The target is a PqqD family protein from Betaproteobacteria bacterium.

Target sequence: MENEVARGFPEFHTAGFGGPVTIPVKRLDGLILRKVQQDLLLLDTESHQIHQLNETASFIWDNWEQVPDPVEIARLLAQKFDVEEQVVLNDVSAMVGRLRELKLLVV

Starting nanobody, numbered sequentially along its chain: QVQLVESGGGLVQPGGRLRLSCAASGFTSTPEFNQWYRQSPGTERELVAAIVDDGSQTDYGDSVKGRFTISRDNAKTTVYLEMNSLKPEDTATYYCSAYSGRRFYWGRGTQVTVSS

In silico complex, binder last:
């Protein structure tokens, strides 16, 4: 029961006008990236801060263009690391929120 | 063991120039980022300049853009900061830093004083 309907995902939330009002996208302008093992390093040339994205945050970043949906990202992560889906969803949702606060995901 | 050693600091008059050097040892590969930070008493440490491992991209703090240049040698073992048109506001302890293997490494710092 939780697969398709519990999500209420695009079919339910896209009320005929094209979809969610605001889906953030990756900010690629003003960022310098380096990949280190499972982590991603971003130097933000506007704030002059270096951000280190751990494995989970890096997974969100790497997959966000294809899967801009925290619920689906959490499902993929839960399968990949064999962890509880709800715990992962909480972490992913919090991380997406933080990425927006840091202006690494922008609307 | 990783070490970063700064040199080239000193006393200089306003409008002068200095070149700081940062000798790195103990790294198994070129750090992903090398940086210069600075700090004056009573202030937070701030980024002065950064350069990526292949040298292709750099970043500069707003107050030093156009006056300072970060670079590295061909062997990628020494990082430089060319400082031109120095101002009293540039007076600080300058720290070399490297980000490698998911952590920051820091030198002990070198003092730059811009005063007449």
């Amino acid at each position: 029961m939780e697969n398709e309907v519990a999500r209420g995902f695009p079919e339910f939330h896209t009320a005929g006008f094209g979809g969610p009002v605001t889906i953030p996208v990756k900010r690629l302008d003003g960022l310098i990236l380096r990949k280190v093992q499972q982590d991603l390093l971003l130097l933000d040339t506007e704030s002059h801060q270096i951000h280190q994205l751990n494995e989970t945050a890096s997974f969100i970043w790497d997959n966000w263009e294809q899967v801009p949906d925290p619920v689906e990202i959490a499902r993929l992560l839960a399968q990949k690391f064999d962890v509880e889906e709800q715990v992962v969803l909480n972490d992913v949702s919090a991380m997406v929120g933080r990425l927006r606060e840091l202006k690494l995901l922008v609307v | 063991q990783v070490q970063l050693v700064e040199s080239g600091g000193g006393l200089v008059q306003p409008g002068g120039r200095l070149r700081l050097s940062c000798a790195a040892s103990g790294f198994t590969s070129t750090p992903e980022f090398n940086q210069w930070y600075r700090q004056s008493p009573g202030t937070e440490r701030e980024l002065v300049a950064a350069i990526v491992d292949d040298g292709s991209q750099t970043d500069y703090g707003d107050s030093v853009k156009g006056r300072f240049t970060i670079s590295r040698d061909n062997a990628k073992t020494t990082v430089y900061l060319e400082m031109n048109s120095l101002k009293p506001e540039d007076t600080a302890t300058y720290y070399c830093s490297a980000y490698s293997g998911r952590r920051f490494y820091w030198g002990r710092g070198t003092q730059v004083t811009v005063s007449s």

Nothing here rests on a binding measurement, as every structure and outcome was computed.

## Candidate 1

The nanobody's Phe33 was changed to Tyr, Gln57 to Trp and Arg102 to Phe. Phe33, in CDR1, had rested against the target's Arg34, Leu41, Leu43 and Ile50, and Gln57, in CDR2, against target Ile32. Arg102, in CDR3, had touched target Gln52 and formed a salt bridge with Asp39.

Predicted binding was weaker, with no reliable placement on the target. A hydroxyl may suit Phe33's largely hydrophobic surroundings poorly, but no mutation could be singled out.

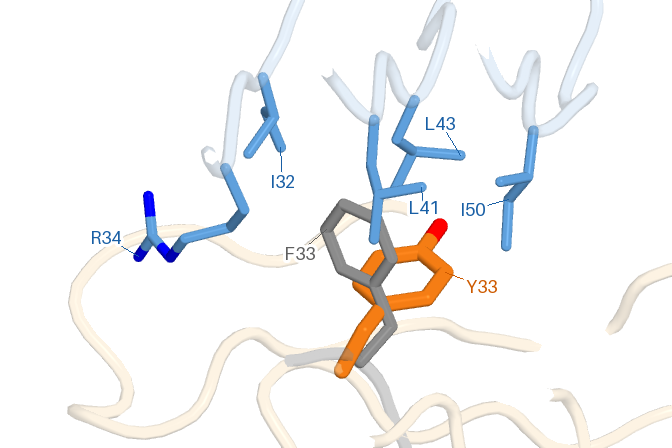
Phe33 to Tyr, overlaid on the earlier pose near Leu41, Leu43 and Ile50, with the old side chain gray, the new one orange and target residues blue. Only one of the repeated predictions is pictured each time, with dashes for its possible hydrogen bonds; the description keeps to bonds found in a majority of the models.

## Candidate 2

Gln57 went to Phe, Ser100 to Tyr and Arg102 to Gly. Gln57 had touched target Ile32 and Arg102 target Asp39 and Gln52, while Ser100 had no lasting partner.

This candidate came out behind in the prediction. Its binding geometry was uncertain, leaving the cause unresolved.

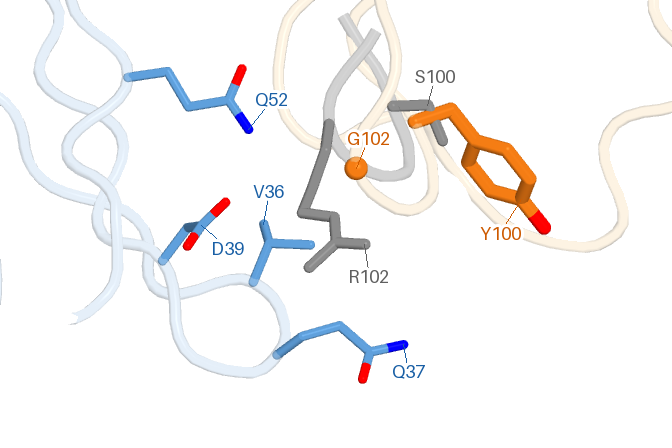
Arg102 to Gly and Ser100 to Tyr, with target Gln37, Asp39 and Gln52.

## Candidate 3

Gln57, the neighbor of target Ile32, was mutated to Val.

The modelled interface deteriorated, and no dependable pose emerged. Valine is hydrophobic like isoleucine, but it may have lacked the reach or polar tip needed here.

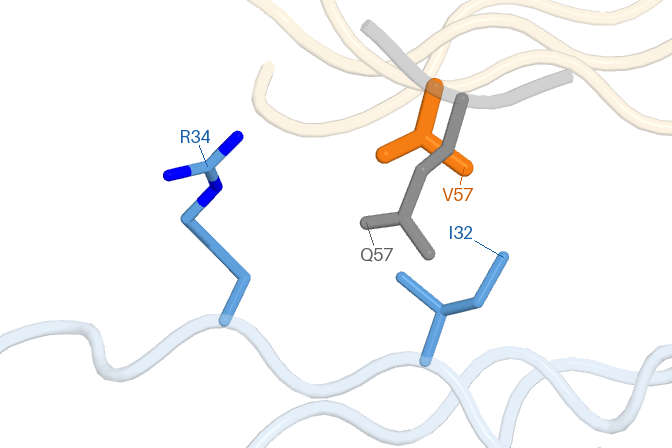
Gln57 to Val beside target Ile32 and Arg34.

## Candidate 4

Phe33 became Ile, Asp59 became Gln and Tyr99 became Asn. Phe33 had covered the hydrophobic patch on the target's strands. Asp59, in CDR2, had touched target Thr45 and hydrogen-bonded to His48, while Tyr99, in CDR3, had touched target Leu41 and hydrogen-bonded to Gln52.

The mutations were predicted to destabilize the complex. New contacts could not be assigned, though removing two rings may have left the patch poorly covered.

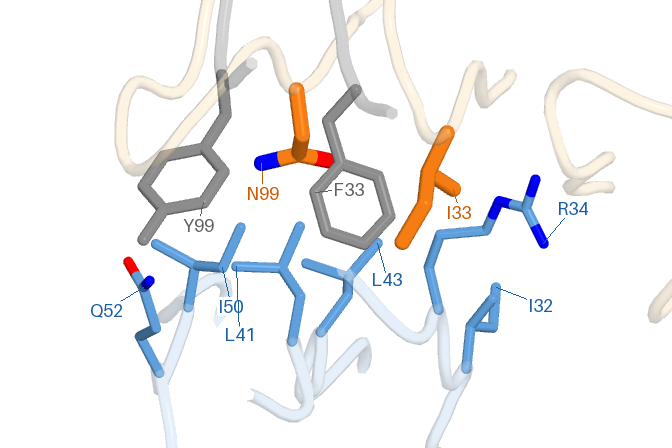
Phe33 to Ile and Tyr99 to Asn, with target Leu41, Leu43, Ile50 and Gln52.

## Candidate 5

Phe33 was changed to Leu, Gln35 to Lys and Asp59 to Glu. Phe33 and its CDR1 neighbor Gln35 had both contacted target Ile50, and Asp59 had bonded to target His48.

Predicted binding weakened, and the pose was unclear. A charge beside Ile50 could be costly, although the other two mutations might matter as much.

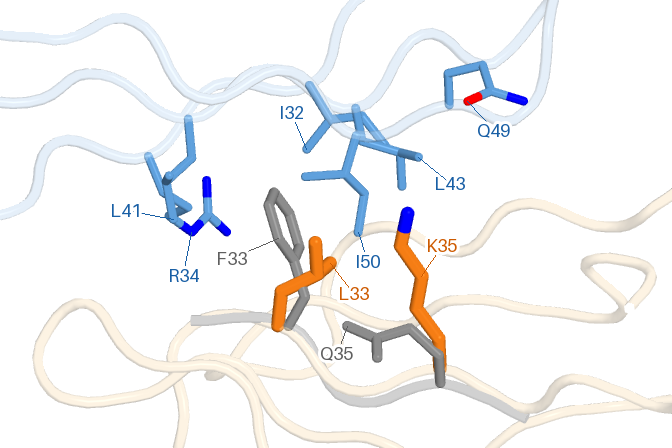
Phe33 to Leu and Gln35 to Lys, overlaid on the earlier pose near target Leu41, Leu43 and Ile50.

## Candidate 6

Asp53, which formed a salt bridge from CDR2 to target Arg34, was mutated to Gln.

The candidate fell behind in the prediction and lacked a trustworthy pose. A longer, neutral amide probably could not replace a carboxylate paired with arginine.

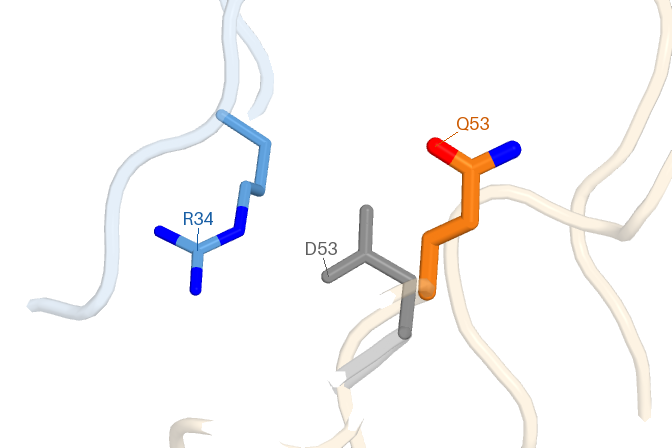
Asp53 to Gln beside target Arg34.

## Candidate 7

Val52, a CDR2 residue lying against target Arg34, was changed to Gly.

The modelled interface deteriorated, with no clear docking arrangement. Glycine may have loosened the segment that presents the nanobody's Asp53 and Asp54 to that arginine.

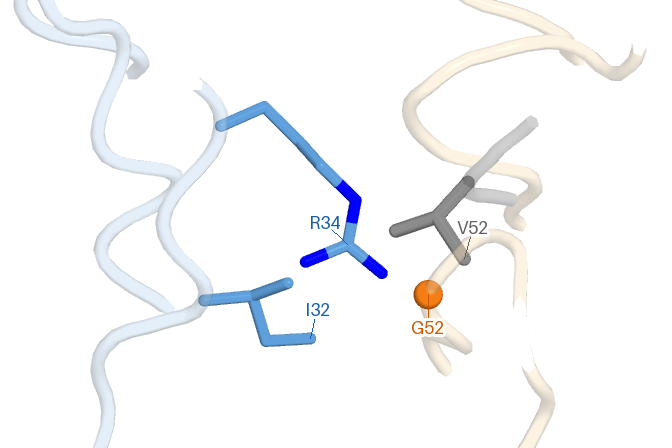
Val52 to Gly near target Ile32 and Arg34.

## Candidate 8

The same Val52, in contact with target Arg34, was changed to Ala.

Predicted binding was stronger, and this became the baseline. Ala52 only grazed target Ile32 and Arg34, but the nanobody's Phe33 now reached Ile32 and its Gln57 hydrogen-bonded to Arg34. A methyl group probably made room for these neighbors without glycine's flexibility.

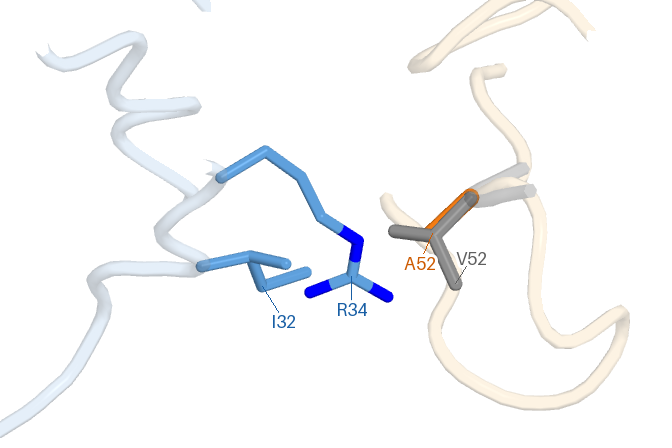
Val52 to Ala near target Ile32 and Arg34.

## Candidate 9

Asp54, the second CDR2 residue forming a salt bridge with target Arg34, went to Met.

Predicted binding was far weaker, and no credible pose was found. Methionine cannot pair with a positive charge, so the result suggested that Arg34 favored having both aspartates.

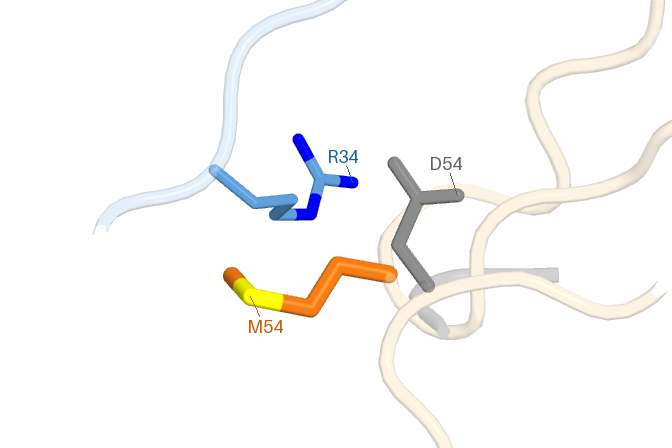
Asp54 to Met, overlaid on the earlier pose beside target Arg34.

## Candidate 10

Thr58, in CDR2, was mutated to Ile. It had only brushed target Ile32 and Thr45.

The candidate came out far behind in the prediction, with its placement uncertain. Such faint contacts did not explain so large an effect, though the threonine may have helped shape CDR2.

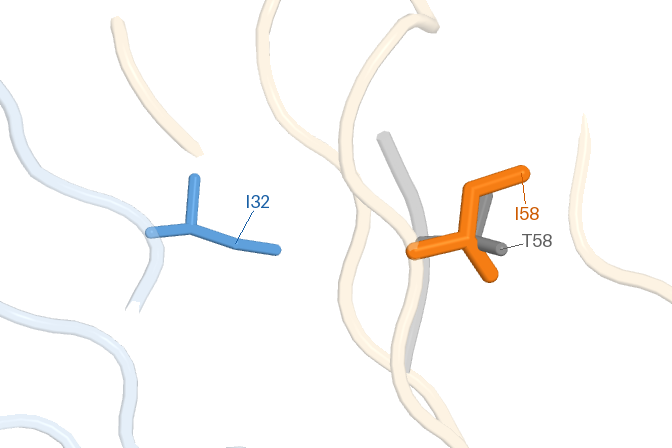
Thr58 to Ile, overlaid on the earlier pose near target Ile32.

## Candidate 11

Tyr99 became His, Gly101 became Gln and Arg102 became Gly. Tyr99 had engaged target Leu41, Ile50 and Gln52, and Gly101 had no regular contact. Arg102 had touched target Gln52, hydrogen-bonded to Gln37 and paired with Asp39.

This combination was predicted to destabilize the complex. Without a reliable pose, the loss could not be traced to any one CDR3 mutation.

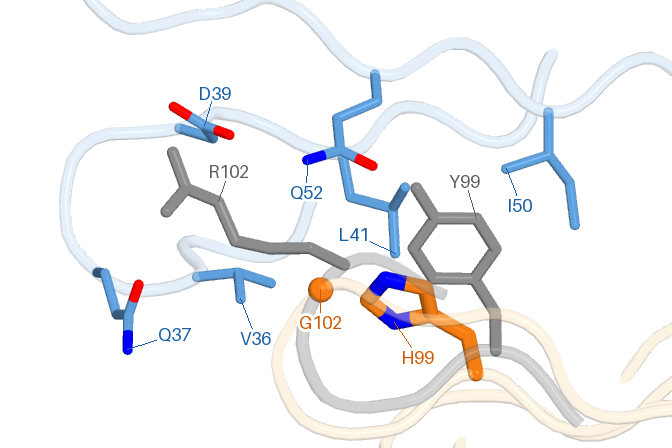
Tyr99 to His and Arg102 to Gly, overlaid on the earlier pose near target Asp39, Leu41 and Gln52.

## Candidate 12

Phe33 was changed to Tyr, Asp53 to Phe and Asp59 to Pro. Phe33 had contacted target Ile32, Leu41, Leu43 and Ile50, and Asp53 had paired with target Arg34. Asp59 had touched target Leu43 and Thr45 and bonded to His48.

The modelled interface deteriorated sharply, leaving no convincing pose. Losing both carboxylates was a plausible cause, as was proline's constraint on the backbone.

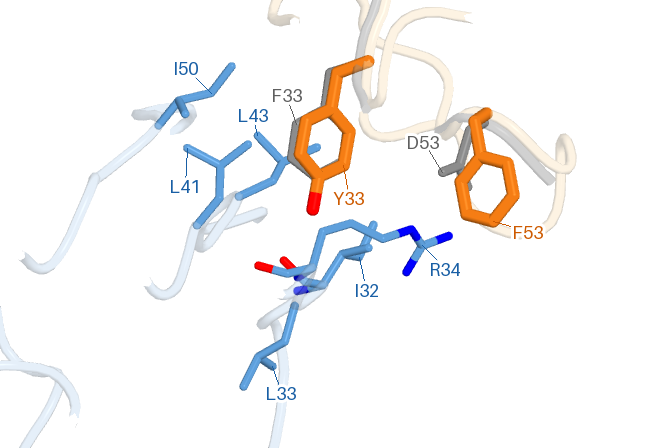
Phe33 to Tyr and Asp53 to Phe, overlaid on the earlier pose near target Arg34, Leu41 and Leu43.

## Candidate 13

Phe104, a CDR3 residue resting on target Ile50, was mutated to Asn.

Predicted binding was essentially unchanged, so the baseline was retained. Asn104 found no lasting partner, and a hydrogen bond from the nanobody's Asp62 to target His48 disappeared. The ring seemed dispensable, perhaps because other residues already covered Ile50.

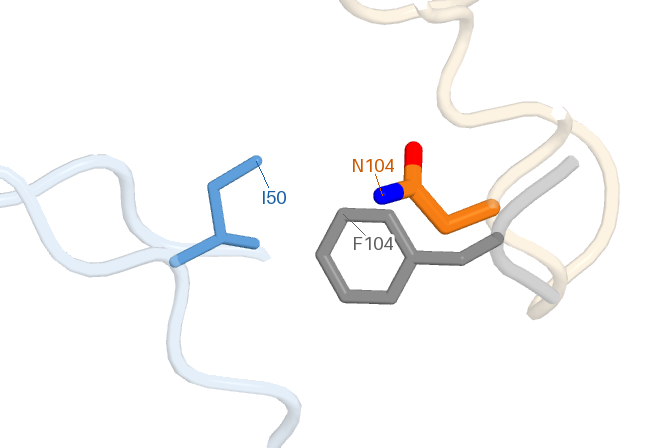
Phe104 to Asn near target Ile50.

## Candidate 14

Tyr99 alone was changed to His. It had lain against target Leu41 and Ile50 and hydrogen-bonded to Gln52.

The candidate came out ahead in the prediction and became the baseline, keeping Ala52. His99 preserved the Leu41 contact and the Gln52 bond. The nanobody's Ala50 now met target Leu43, Asp59 pressed against target His48, and the backbone of framework Tyr60 hydrogen-bonded to that histidine. Meanwhile, Arg102 left target Gln52 and Phe104 left Ile50. The smaller ring may have let the nanobody settle toward His48.

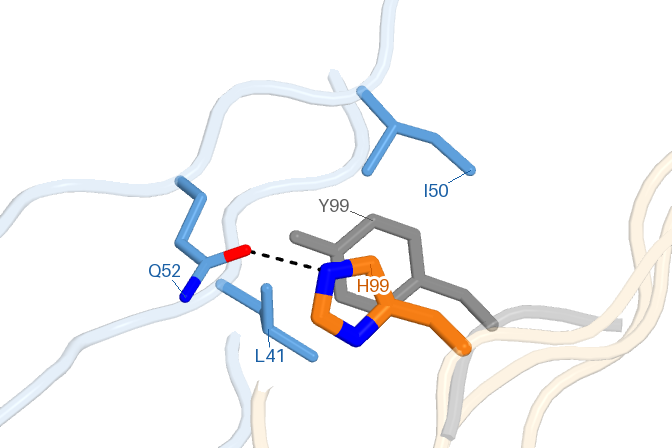
Tyr99 to His among target Leu41, Ile50 and Gln52.

## Candidate 15

Ala50, in CDR2 and touching target Leu43, was mutated to Phe.

Predicted binding dropped steeply, and the pose became unreliable. A phenyl ring was probably too bulky where a methyl group already reached the target.

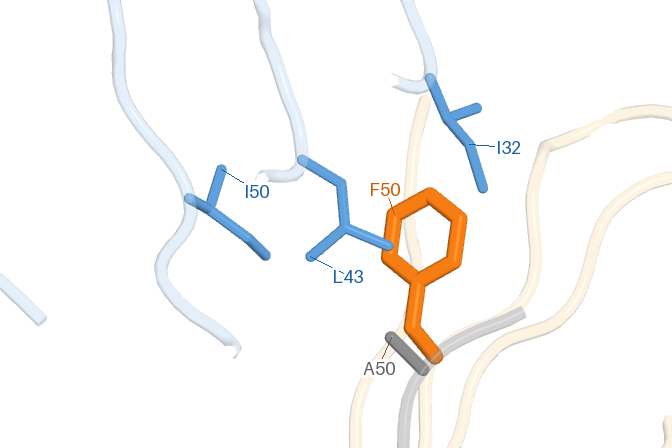
Ala50 to Phe near target Ile32, Leu43 and Ile50.

## Candidate 16

Gly101 became Gln, Arg102 became Gly and Phe104 became Gln. Gly101 had skimmed target Val36, Arg102 had bonded to target Gln37 and Asp39, and Phe104 no longer had a steady partner.

The modelled interface improved, and all three mutations entered the baseline. Gln101 lightly touched target Val36 and Gln37, Gly102 lightly touched target Val36 and Gln52, and Gln104 made no persistent contact. These contacts did not explain the gain, which came despite the lost salt bridge. The sequence differed from candidate 11 only by Gln104, so that residue evidently mattered in this setting, perhaps through the loop's shape.

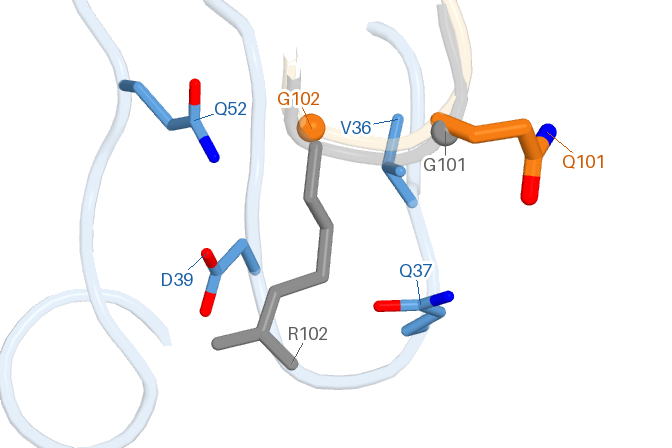
Arg102 to Gly and Gly101 to Gln, with target Val36, Gln37, Asp39 and Gln52.

## Candidate 17

Asp53 was changed to Glu, Gln57 to Glu and Asp59 to Asn. Asp53 and Gln57 had both bonded to target Arg34, with Gln57 also touching Ile32. Asp59 had contacted target Leu43, Thr45 and His48.

The mutations were predicted to destabilize the complex severely, and no pose was dependable. Although each was conservative, together they may have upset the spacing and charge of the polar network.

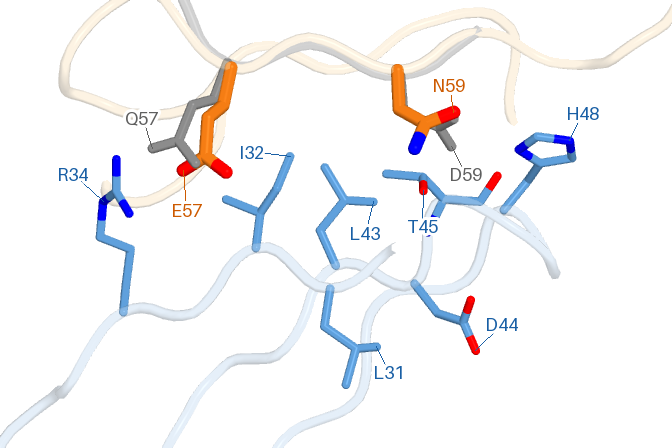
Asp59 to Asn and Gln57 to Glu, overlaid on the earlier pose near target Arg34, Thr45 and His48.

## What the predictions favored

Candidate 16 was the best overall, carrying Val52 to Ala, Tyr99 to His, Gly101 to Gln, Arg102 to Gly and Phe104 to Gln. Its predicted binding was far stronger than that of the starting nanobody, and its interface was modelled with moderate confidence.

Final nanobody: QVQLVESGGGLVQPGGRLRLSCAASGFTSTPEFNQWYRQSPGTERELVAAIADDGSQTDYGDSVKGRFTISRDNAKTTVYLEMNSLKPEDTATYYCSAHSQGRQYWGRGTQVTVSS

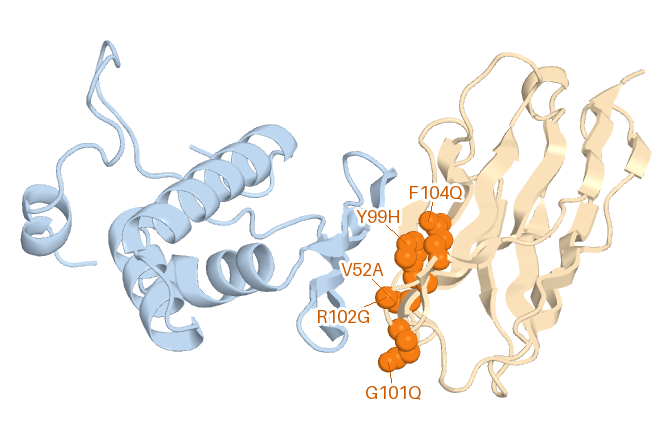
The final complex, with the target pale blue, the nanobody pale orange and the mutated side chains as orange spheres.

The predictions favored covering the target's hydrophobic strand residues, Ile32, Leu41, Leu43 and Ile50, with the nanobody's Phe33 and a compact His99, supported by Glu32 and Gln35. Every replacement of Phe33 fared worse, though none was tested alone. Target Arg34 was best served by the carboxylates of Asp53 and Asp54 and a hydrogen bond from Gln57. Target His48 took hydrogen bonds from Asp59, Asp62 and the Tyr60 backbone, with framework Leu47 alongside.

Alanine suited nanobody positions 50 and 52, while CDR3 could do without its salt bridge to target Asp39 in the right combination. The predictions argued against bulk at nanobody position 50, glycine at 52, hydrophobic replacements at 57 or 58, and the loss of either negative charge facing target Arg34.